Changing a minibinder against UPF0235 protein BHW56_01470

The target is UPF0235 protein BHW56_01470, from Alphaproteobacteria.

Target sequence: MFYDTVAEGYVLRIRVTPNASKCGVSGTFSDSIGAVFLKISLISVPEKGKANQELIKYLAKTLHENKGSFSLLSGETDRCKKIFLQTAHSPETEEKLRQMEKMS

Starting binder, the first reference: NLSGYSKEQRRLIILAYVDFKEALRMLSKLIKTDPEARKLYAEIRESLADLKAGKLTYDEIKKKYEKYKKEVEKIMQ

Backbone model:
């Protein structure tokens, strides 16, 4: 599963593919230690945080959350990123997260 | 409860929580066959329990996070 529940929200494991023809979920990826990432294609080139801005915009729209609720925990310049979503826990948000794994 | 921490401290505490849980999940596959993995698993499990219980200072969390990150990488190669 690409997300973890934490005290003040959720942590998302995302692997980005920049320079794509369209923005969206493109599957899952497991790294060498077995951590599961949601793959997201982005149109932006990987420069000056443009990809990170596009990623947060996409997540905010897809999950119906404010962009300000998201922050980067790790992977500023790496394709594998951990994103913190600060929001109240809800079954609705968790269902949206689970359905994102099916979007490809 | 993260209310008494700076923004940078909260970031590291959240990372430690998630990364300790992830390390335990990965190491659990090795505990029956790898004595080093078994030892590290027990150590991280205790630290995660202490973290959840609010028993660790920020400095202790930071030291444990850096230590375990290196040790997990060494075992997983």
């Amino acid at each position: 599963m690409f997300y973890d529940t934490v005290a003040e929200g959720y942590v998302l494991r995302i692997r980005v593919t920049p320079n794509a023809s369209k923005c969206g979920v493109s599957g899952t990826f497991s790294d060498s230690i077995g951590a599961v990432f949601l793959k997201i294609s982005l149109i932006s080139v990987p420069e000056k945080g443009k990809a990170n801005q596009e990623l947060i915009k996409y997540l905010a729209k897809t999950l119906h959350e404010n962009k300000g609720s998201f922050s980067l925990l790790s992977g500023e310049t790496d394709r594998c990123k951990k994103i913190f979503l600060q929001t109240a826990h809800s079954p609705e948000t968790e269902e949206k997260l689970r359905q994102m794994e099916k979007m490809s | 409860n993260l209310s008494g921490y700076s923004k940078e401290q909260r970031r590291l505490i959240i990372l430690a929580y998630v990364d300790f849980k992830e390390a335990l999940r990965m190491l659990s596959k090795l505990i029956k066959t790898d004595p080093e993995a078994r030892k590290l698993y027990a150590e991280i499990r205790e630290s995660l329990a202490d973290l959840k219980a609010g028993k660790l200072t920020y400095d202790e969390i930071k030291k444990k996070y850096e230590k375990y990150k290196k040790e997990v990488e060494k075992i997983m190669q």

Every structure and binding outcome here comes from computation, and none has been measured.

1. Is L15V+E22A a good or a bad idea for binding? Result: A bad idea; predicted binding drops sharply. Both changes are in the binder's first helix. Leu15 rests against target Ser74, whereas the shorter Val15 meets Leu73 and Lys82. Ala22 cannot keep Glu22's salt bridge to target Lys82, and binder Arg11 loses its hydrogen bond to the target's Leu73 backbone. New contacts elsewhere do not compensate, and the two changes cannot be judged separately.

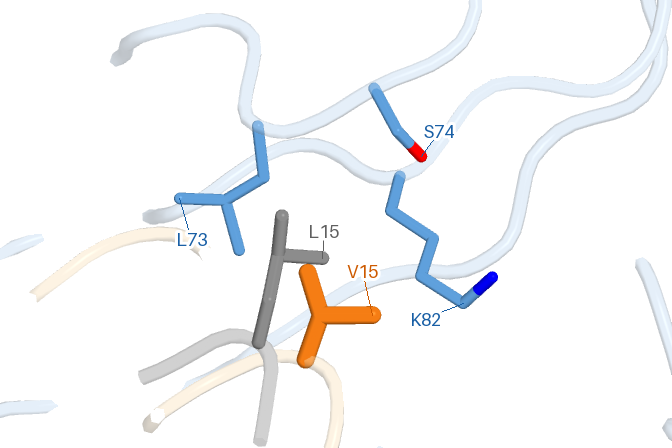
L15V beside target Leu73, Ser74 and Lys82, with the old side chain in gray, the new one in orange and target residues in blue. The close-ups each come from a single predicted structure, whose polar contacts are dashed; the discussion ignores those that don't recur across predictions.

2. Relative to the reference, is the D19F mutant a tighter or a looser binder? Result: Neither; predicted affinity is about the same. Asp19, in the first helix, forms a salt bridge with target Lys82, while Phe19 only grazes target Ile33. Meanwhile, binder Lys21 gains a hydrogen bond to the target's Thr5 backbone, and binder Arg25 pairs with target Asp4. The Asp19 bridge seems dispensable, perhaps because these contacts offset its loss.

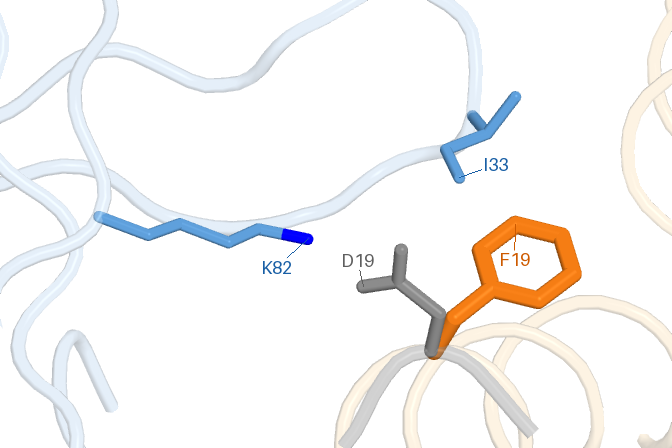
D19F with target Ile33 and Lys82.

3. Would you expect D19Q+R25E to help the binder engage the target? Result: No, it is predicted to hinder engagement. Gln19 gives up the bridge to target Lys82, and position 25, further along the helix, makes no lasting contact as either Arg or Glu. Since D19F loses the same bridge harmlessly, the charge reversal at 25 is a plausible culprit, though it is not tested alone.

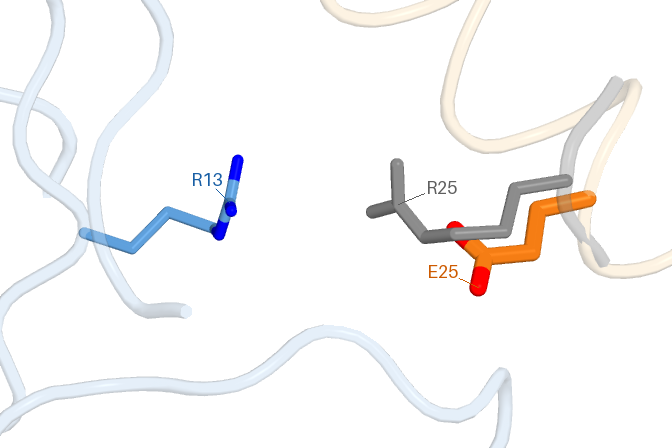
R25E with target Arg13.

4. If E66D goes into the binder, is the complex more or less stable? Result: About equally stable in the model. Position 66 lies in the third helix, and neither Glu nor Asp keeps in contact with the target. Shortening this side chain while preserving its charge leaves the interface little to respond to.

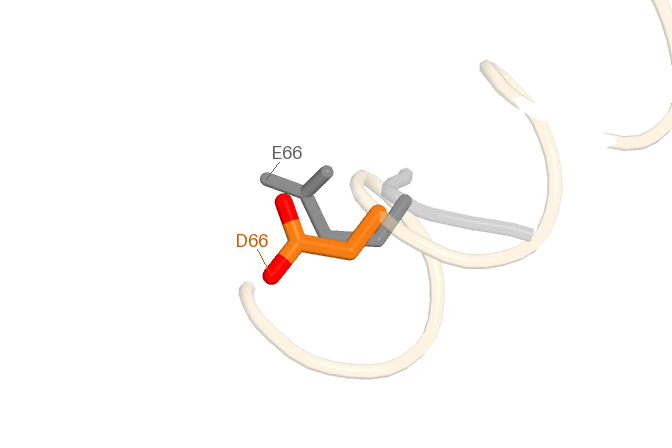
E66D, with no target residue near enough to be drawn.

5. Does D19A+E22M compromise recognition of the target? Result: Yes, predicted recognition is severely compromised. In the reference, binder Asp19 and Glu22 both pair with target Lys82, and neither Ala nor Met can supply that negative charge. The mutant cannot be placed reliably on the target, so its contacts are unknown. Removing both acids may leave the lysine without a partner.

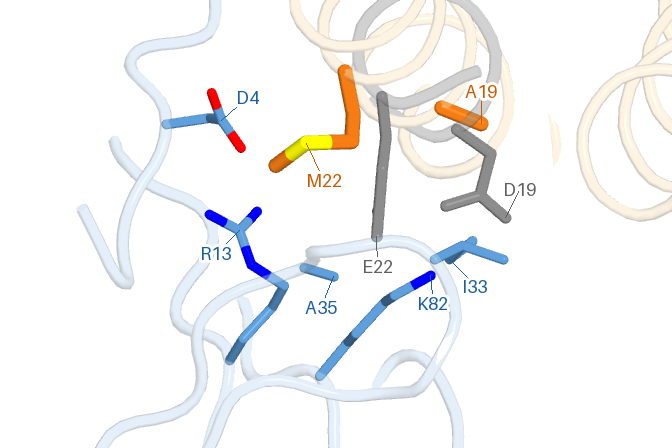
D19A+E22M with target Asp4, Arg13, Ile33, Ala35 and Lys82.

6. Is the M26F mutant predicted to improve on the reference? Result: Yes, by a large margin. Met26, in the first helix, lies against target Ile33 and Gly34, whereas Phe26 touches only Ile33, a loop residue. A rigid aromatic ring may cover that hydrophobic side chain better than flexible methionine does, although the contacts alone do not explain so large a gain. M26F is carried forward, and this mutant becomes the reference.

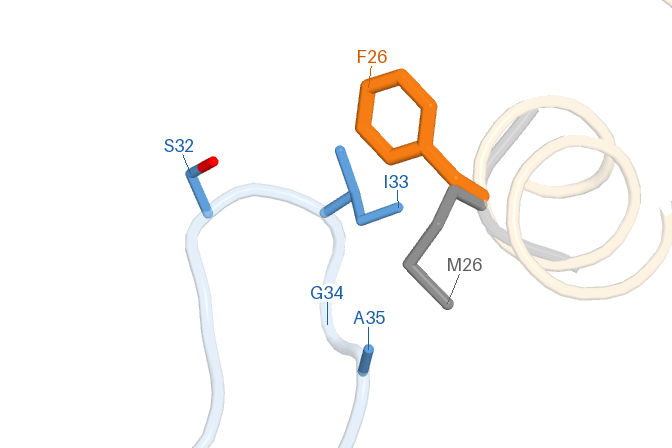
M26F with target Ser32, Ile33, Gly34 and Ala35.

7. What about D19E: good or bad for binding? Result: Neither, really; predicted binding holds steady. The longer Glu19 keeps the salt bridge to target Lys82 and also leans against that residue. Binder Leu15 and Val18 pick up contacts with target Leu73 and Lys82, respectively, while binder Arg11 loses its hydrogen bond to the Leu73 backbone. These exchanges appear to balance, and the reference keeps Asp19.

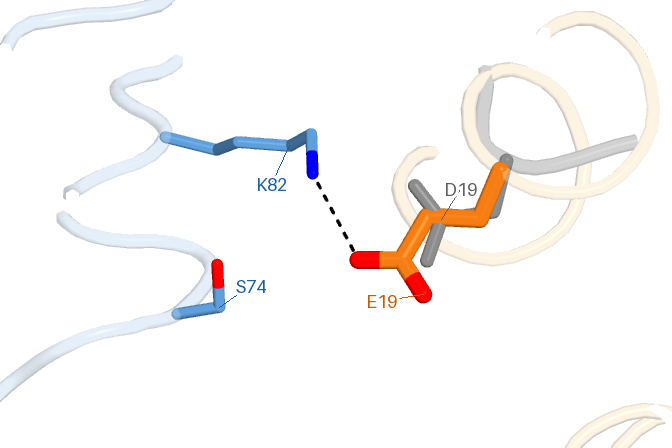
D19E with target Ser74 and Lys82.

8. Does the M76Q mutant bind more tightly or more loosely than the reference? Result: Neither; computed affinity roughly matches. From the third helix, Met76 reaches the target's Ile33 loop. Gln76 keeps the Ile33 contact and adds a hydrogen bond to neighbouring Ser32. That bond may only repay the cost of drawing a polar amide out of water, and Met76 stays in the reference.

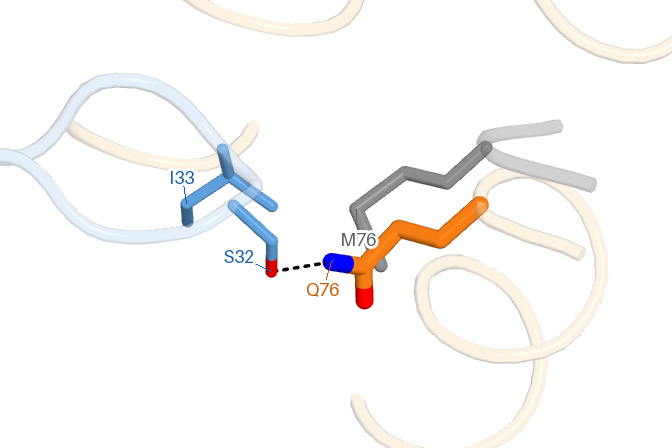
M76Q with target Ser32 and Ile33.

9. Should I14L+F26Q help the binder engage the target? Result: No, predicted engagement is essentially unaffected. In the first helix, Leu14 retains Ile14's contacts with target Leu73 and Phe84 and extends to Val6 and Val11. Gln26 stays against target Ile33, also touches Gly34 and hydrogen-bonds to its backbone. Binder Glu22 loses its bridge to target Lys82. Gains and losses may cancel, so the ring at 26 is not essential in this combination. Neither change is kept.

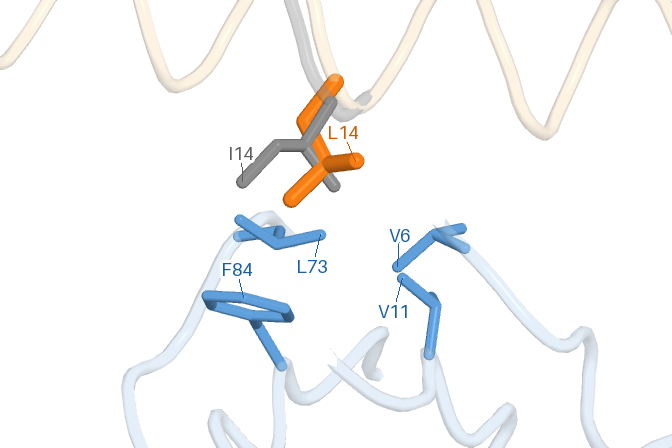
I14L with target Val6, Val11, Leu73 and Phe84.

10. With L15M+R25Y in the binder, would the complex be more or less stable? Result: Less stable, by prediction. Met15 touches target Leu73 instead of Ser74, and binder Ile14 loses its own contact with Leu73. In the current reference, Arg25 forms a salt bridge with target Asp4, despite sitting near the positive Arg13; Tyr25 trades this for contact with target Gly34. Either the disturbed packing or the missing charge pair could be responsible.

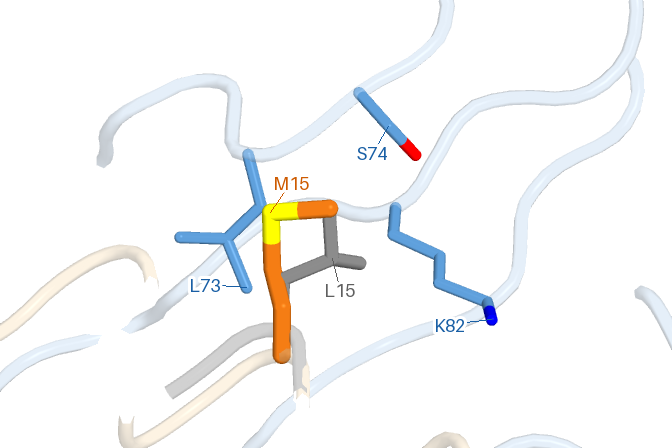
L15M with target Leu73, Ser74 and Lys82.

11. Is recognition of the target compromised by L2F+E22R? Result: Yes, heavily so in the prediction. In the binder's opening loop, Phe2 lies more fully against target Glu8 than Leu2 does. Glu22 in this reference bridges to target Arg13 and Lys82, touches Ala35 and sits near the negative Asp4. Arg22 keeps Ala35 and pairs with Asp4, but loses those bridges and puts a positive charge beside Arg13. The reversal is the likelier cause, although the changes come together.

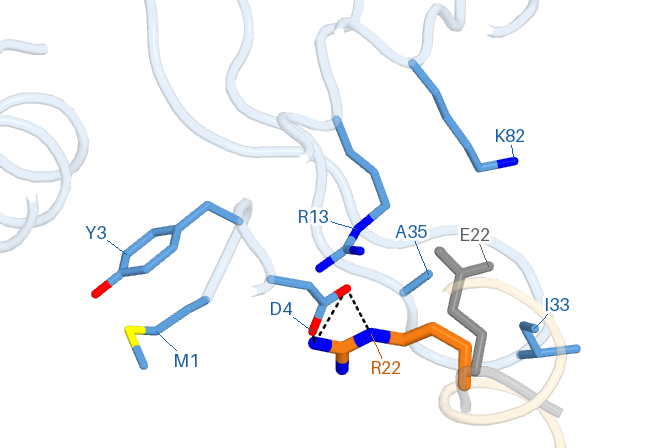
E22R with target Met1, Tyr3, Asp4, Arg13, Ile33, Ala35 and Lys82.

12. Is E22K predicted to be an improvement on the reference? Result: No, it is a large step backward. Lys22 only brushes target Ile33 and Ala35, and the salt bridges from Glu22 to target Arg13 and Lys82 disappear. This change isolates position 22 and suggests that these basic strand residues call for an acidic partner. That fits the paired mutants carrying Ala, Met or Arg here.

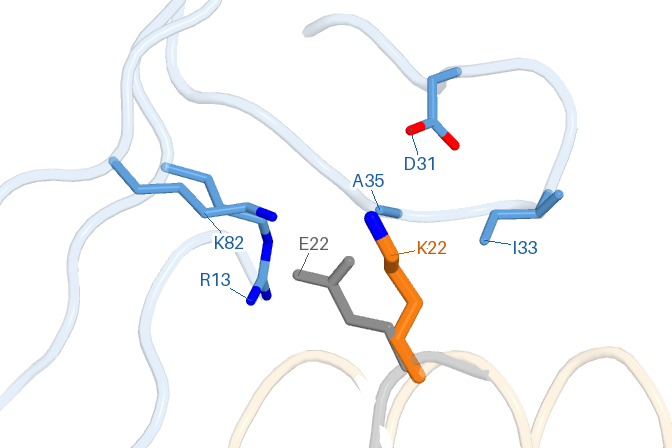
E22K with target Arg13, Asp31, Ile33, Ala35 and Lys82.

13. Is L15E a good or a bad move for binding? Result: A bad one; predicted binding falls steeply. Where Leu15 simply rests against target Ser74, Glu15 hydrogen-bonds to it and forms a salt bridge with Lys82. However, binder Glu22 loses its own bridge to Lys82, and binder Arg11 loses its bond to the target's Leu73 backbone. The new polar bonds apparently cannot replace leucine's nonpolar fit.

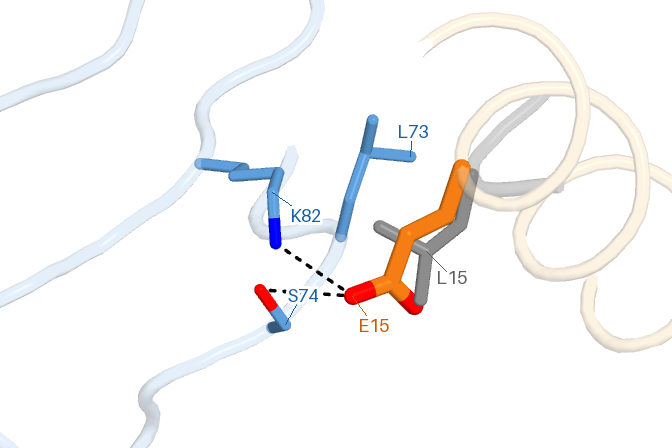
L15E with target Leu73, Ser74 and Lys82.

14. Compared with the reference, is the F26K mutant tighter or looser? Result: Much looser, according to the model. Lys26 still touches target Ile33, as Phe26 does, but binder Glu22 loses its bridge to target Arg13 and its contact with Ala35. A positive charge may suit this hydrophobic spot poorly and unsettle the nearby acid. Neutral Gln26 is tolerated alongside I14L, which points to charge more than polarity.

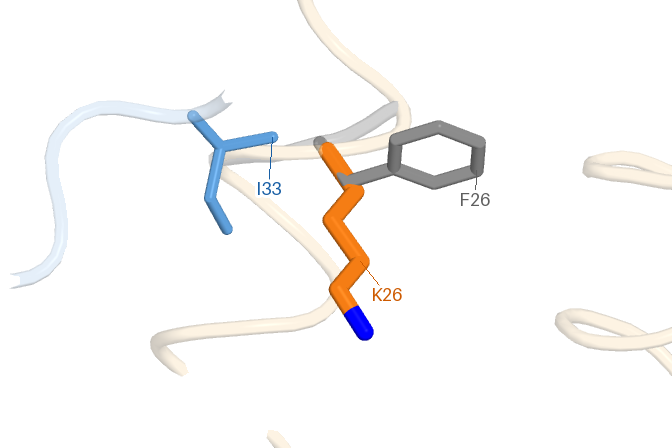
F26K with target Ile33, the old binder overlaid on the new pose.

15. Would you expect L15F to help engagement? Result: No, it is predicted to hinder engagement greatly. Leu15 fits against Ser74 on a target strand, but with Phe15 the model finds no dependable binding arrangement, so there are no new contacts to compare. The ring may be too bulky or rigid for this spot. Being hydrophobic is apparently not enough.

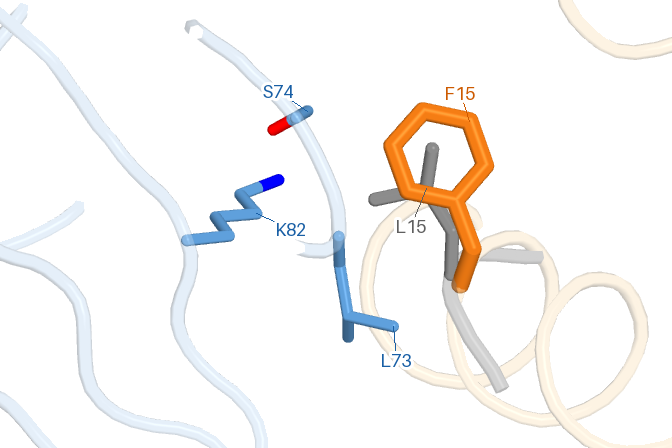
L15F with target Leu73, Ser74 and Lys82.

16. Does S3A+K21R make the complex more or less stable? Result: Its computed stability is about the same. Position 3, in the binder's opening loop, has no persistent target contact as Ser or Ala. In the first helix, Lys21 skims target Asp4 and Thr5, whereas Arg21 forms a salt bridge with Asp4. That pair may be too exposed to water to add much, and neither change is kept.

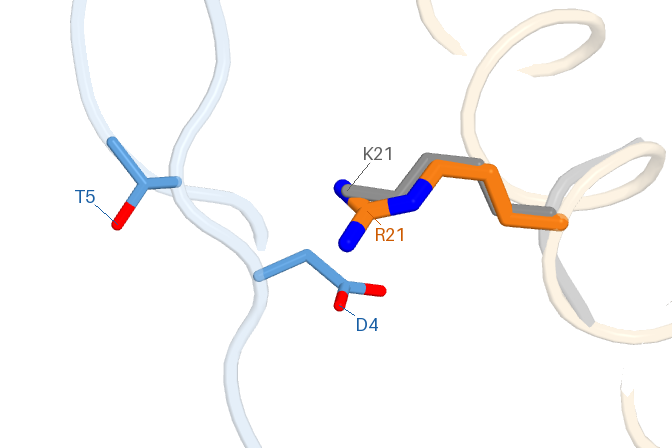
K21R with target Asp4 and Thr5.

17. Does Y17I compromise recognition? Result: No, predicted recognition is largely unaffected. Tyr17, in the first helix, lies against Val6 in a target loop, and the smaller Ile17 no longer holds that contact. Binder Leu15 gains contact with target Leu73, while binder Arg11 loses its hydrogen bond to that residue's backbone. The tyrosine seems to contribute little, though it remains in the reference.

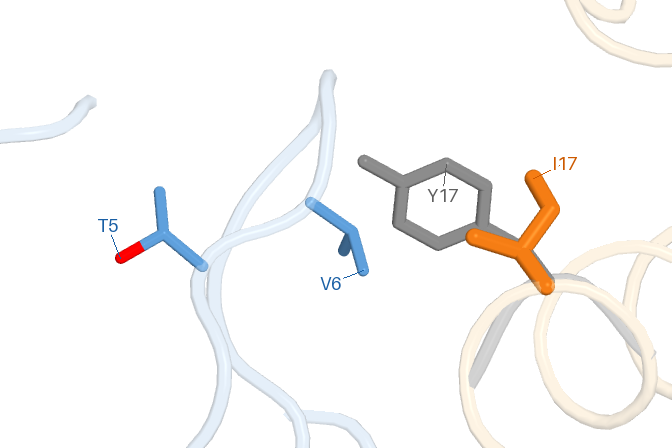
Y17I with target Thr5 and Val6.

18. Is the L15Q mutant predicted to do better than the reference? Result: No, it does far worse. Gln15 makes only glancing contact with target Leu73 and Ser74 in place of Leu15's fit against Ser74, and binder Ile14 also loses Leu73. Since Glu, Phe and Gln each do badly here on their own, position 15 probably depends on both leucine's shape and its nonpolar character.

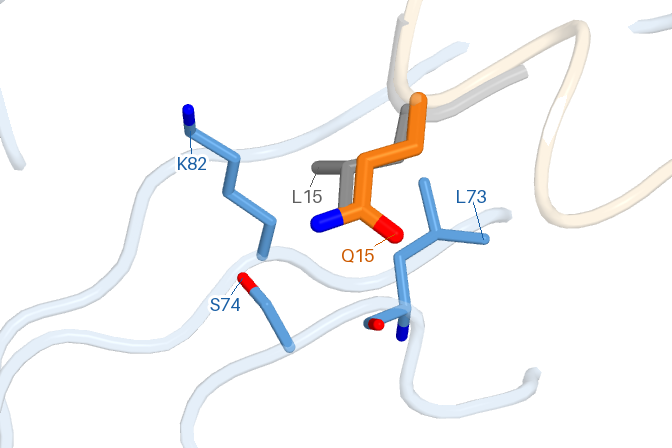
L15Q with target Leu73, Ser74 and Lys82.

19. Is D19N+M76L a good or a bad idea for binding? Result: A good idea; predicted affinity rises. Asn19 replaces Asp19's salt bridge to target Lys82 with a hydrogen bond. Leu76 keeps Met76's contact with target Ile33 and adds Ser32. Binder Leu15 gains target Leu73, while binder Arg11 loses its backbone hydrogen bond there. A closer fit to the loop may help, but neither change is tested alone. Both are carried forward.

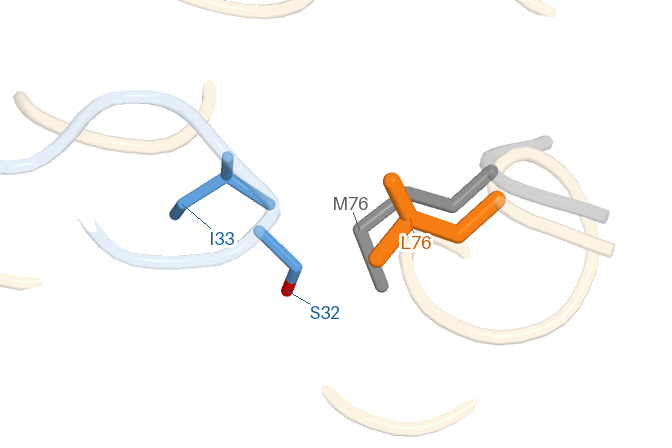
M76L with target Ser32 and Ile33.

The best design overall carries D19N+M26F+M76L. It is predicted to bind far better than the starting binder, and its interface is modelled with confidence.

Final sequence: NLSGYSKEQRRLIILAYVNFKEALRFLSKLIKTDPEARKLYAEIRESLADLKAGKLTYDEIKKKYEKYKKEVEKILQ

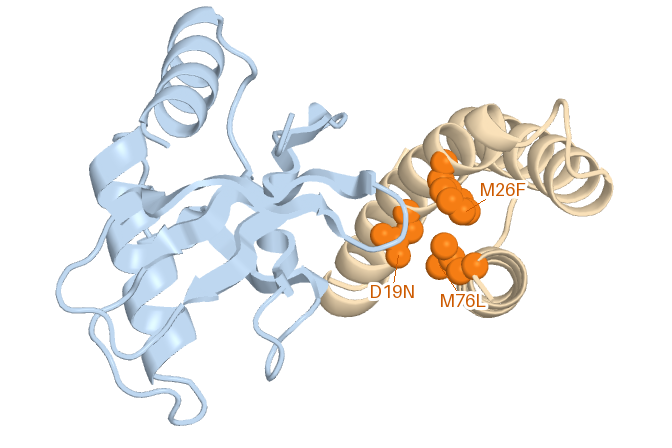
The whole final complex, with the target in pale blue, the binder in pale orange and the side chains that differ from the start as orange spheres.

The predictions favor a binder whose first helix lays nonpolar side chains across the target's strands: Ile14 against Leu73 and Phe84, Leu15 against Leu73 and Ser74, and Val18 against Val11. Leucine is preferred at binder position 15, where every mutant with a replacement does worse. They also favor an acid, Glu, at binder position 22, facing target Arg13 and Lys82. At the target's Ile33 loop, binder Phe26 gives the clearest single gain, and Leu76 joins it from the third helix.

Binder position 19 is more forgiving: Asp, Glu and Phe perform alike, and Asn appears in the best design. The changes tried at 3, 17, 21 and 66 make little predicted difference, and binder Arg11's hydrogen bond to the target backbone appears expendable. The predictions argue against polar or aromatic replacements at 15, a positive charge at 22 or 26, and removing the acid at 22. More tentatively, they favor keeping binder Arg25, which is only ever changed in pairs. An added hydrogen bond or salt bridge does not by itself raise predicted affinity, especially when it displaces a well-fitting nonpolar side chain.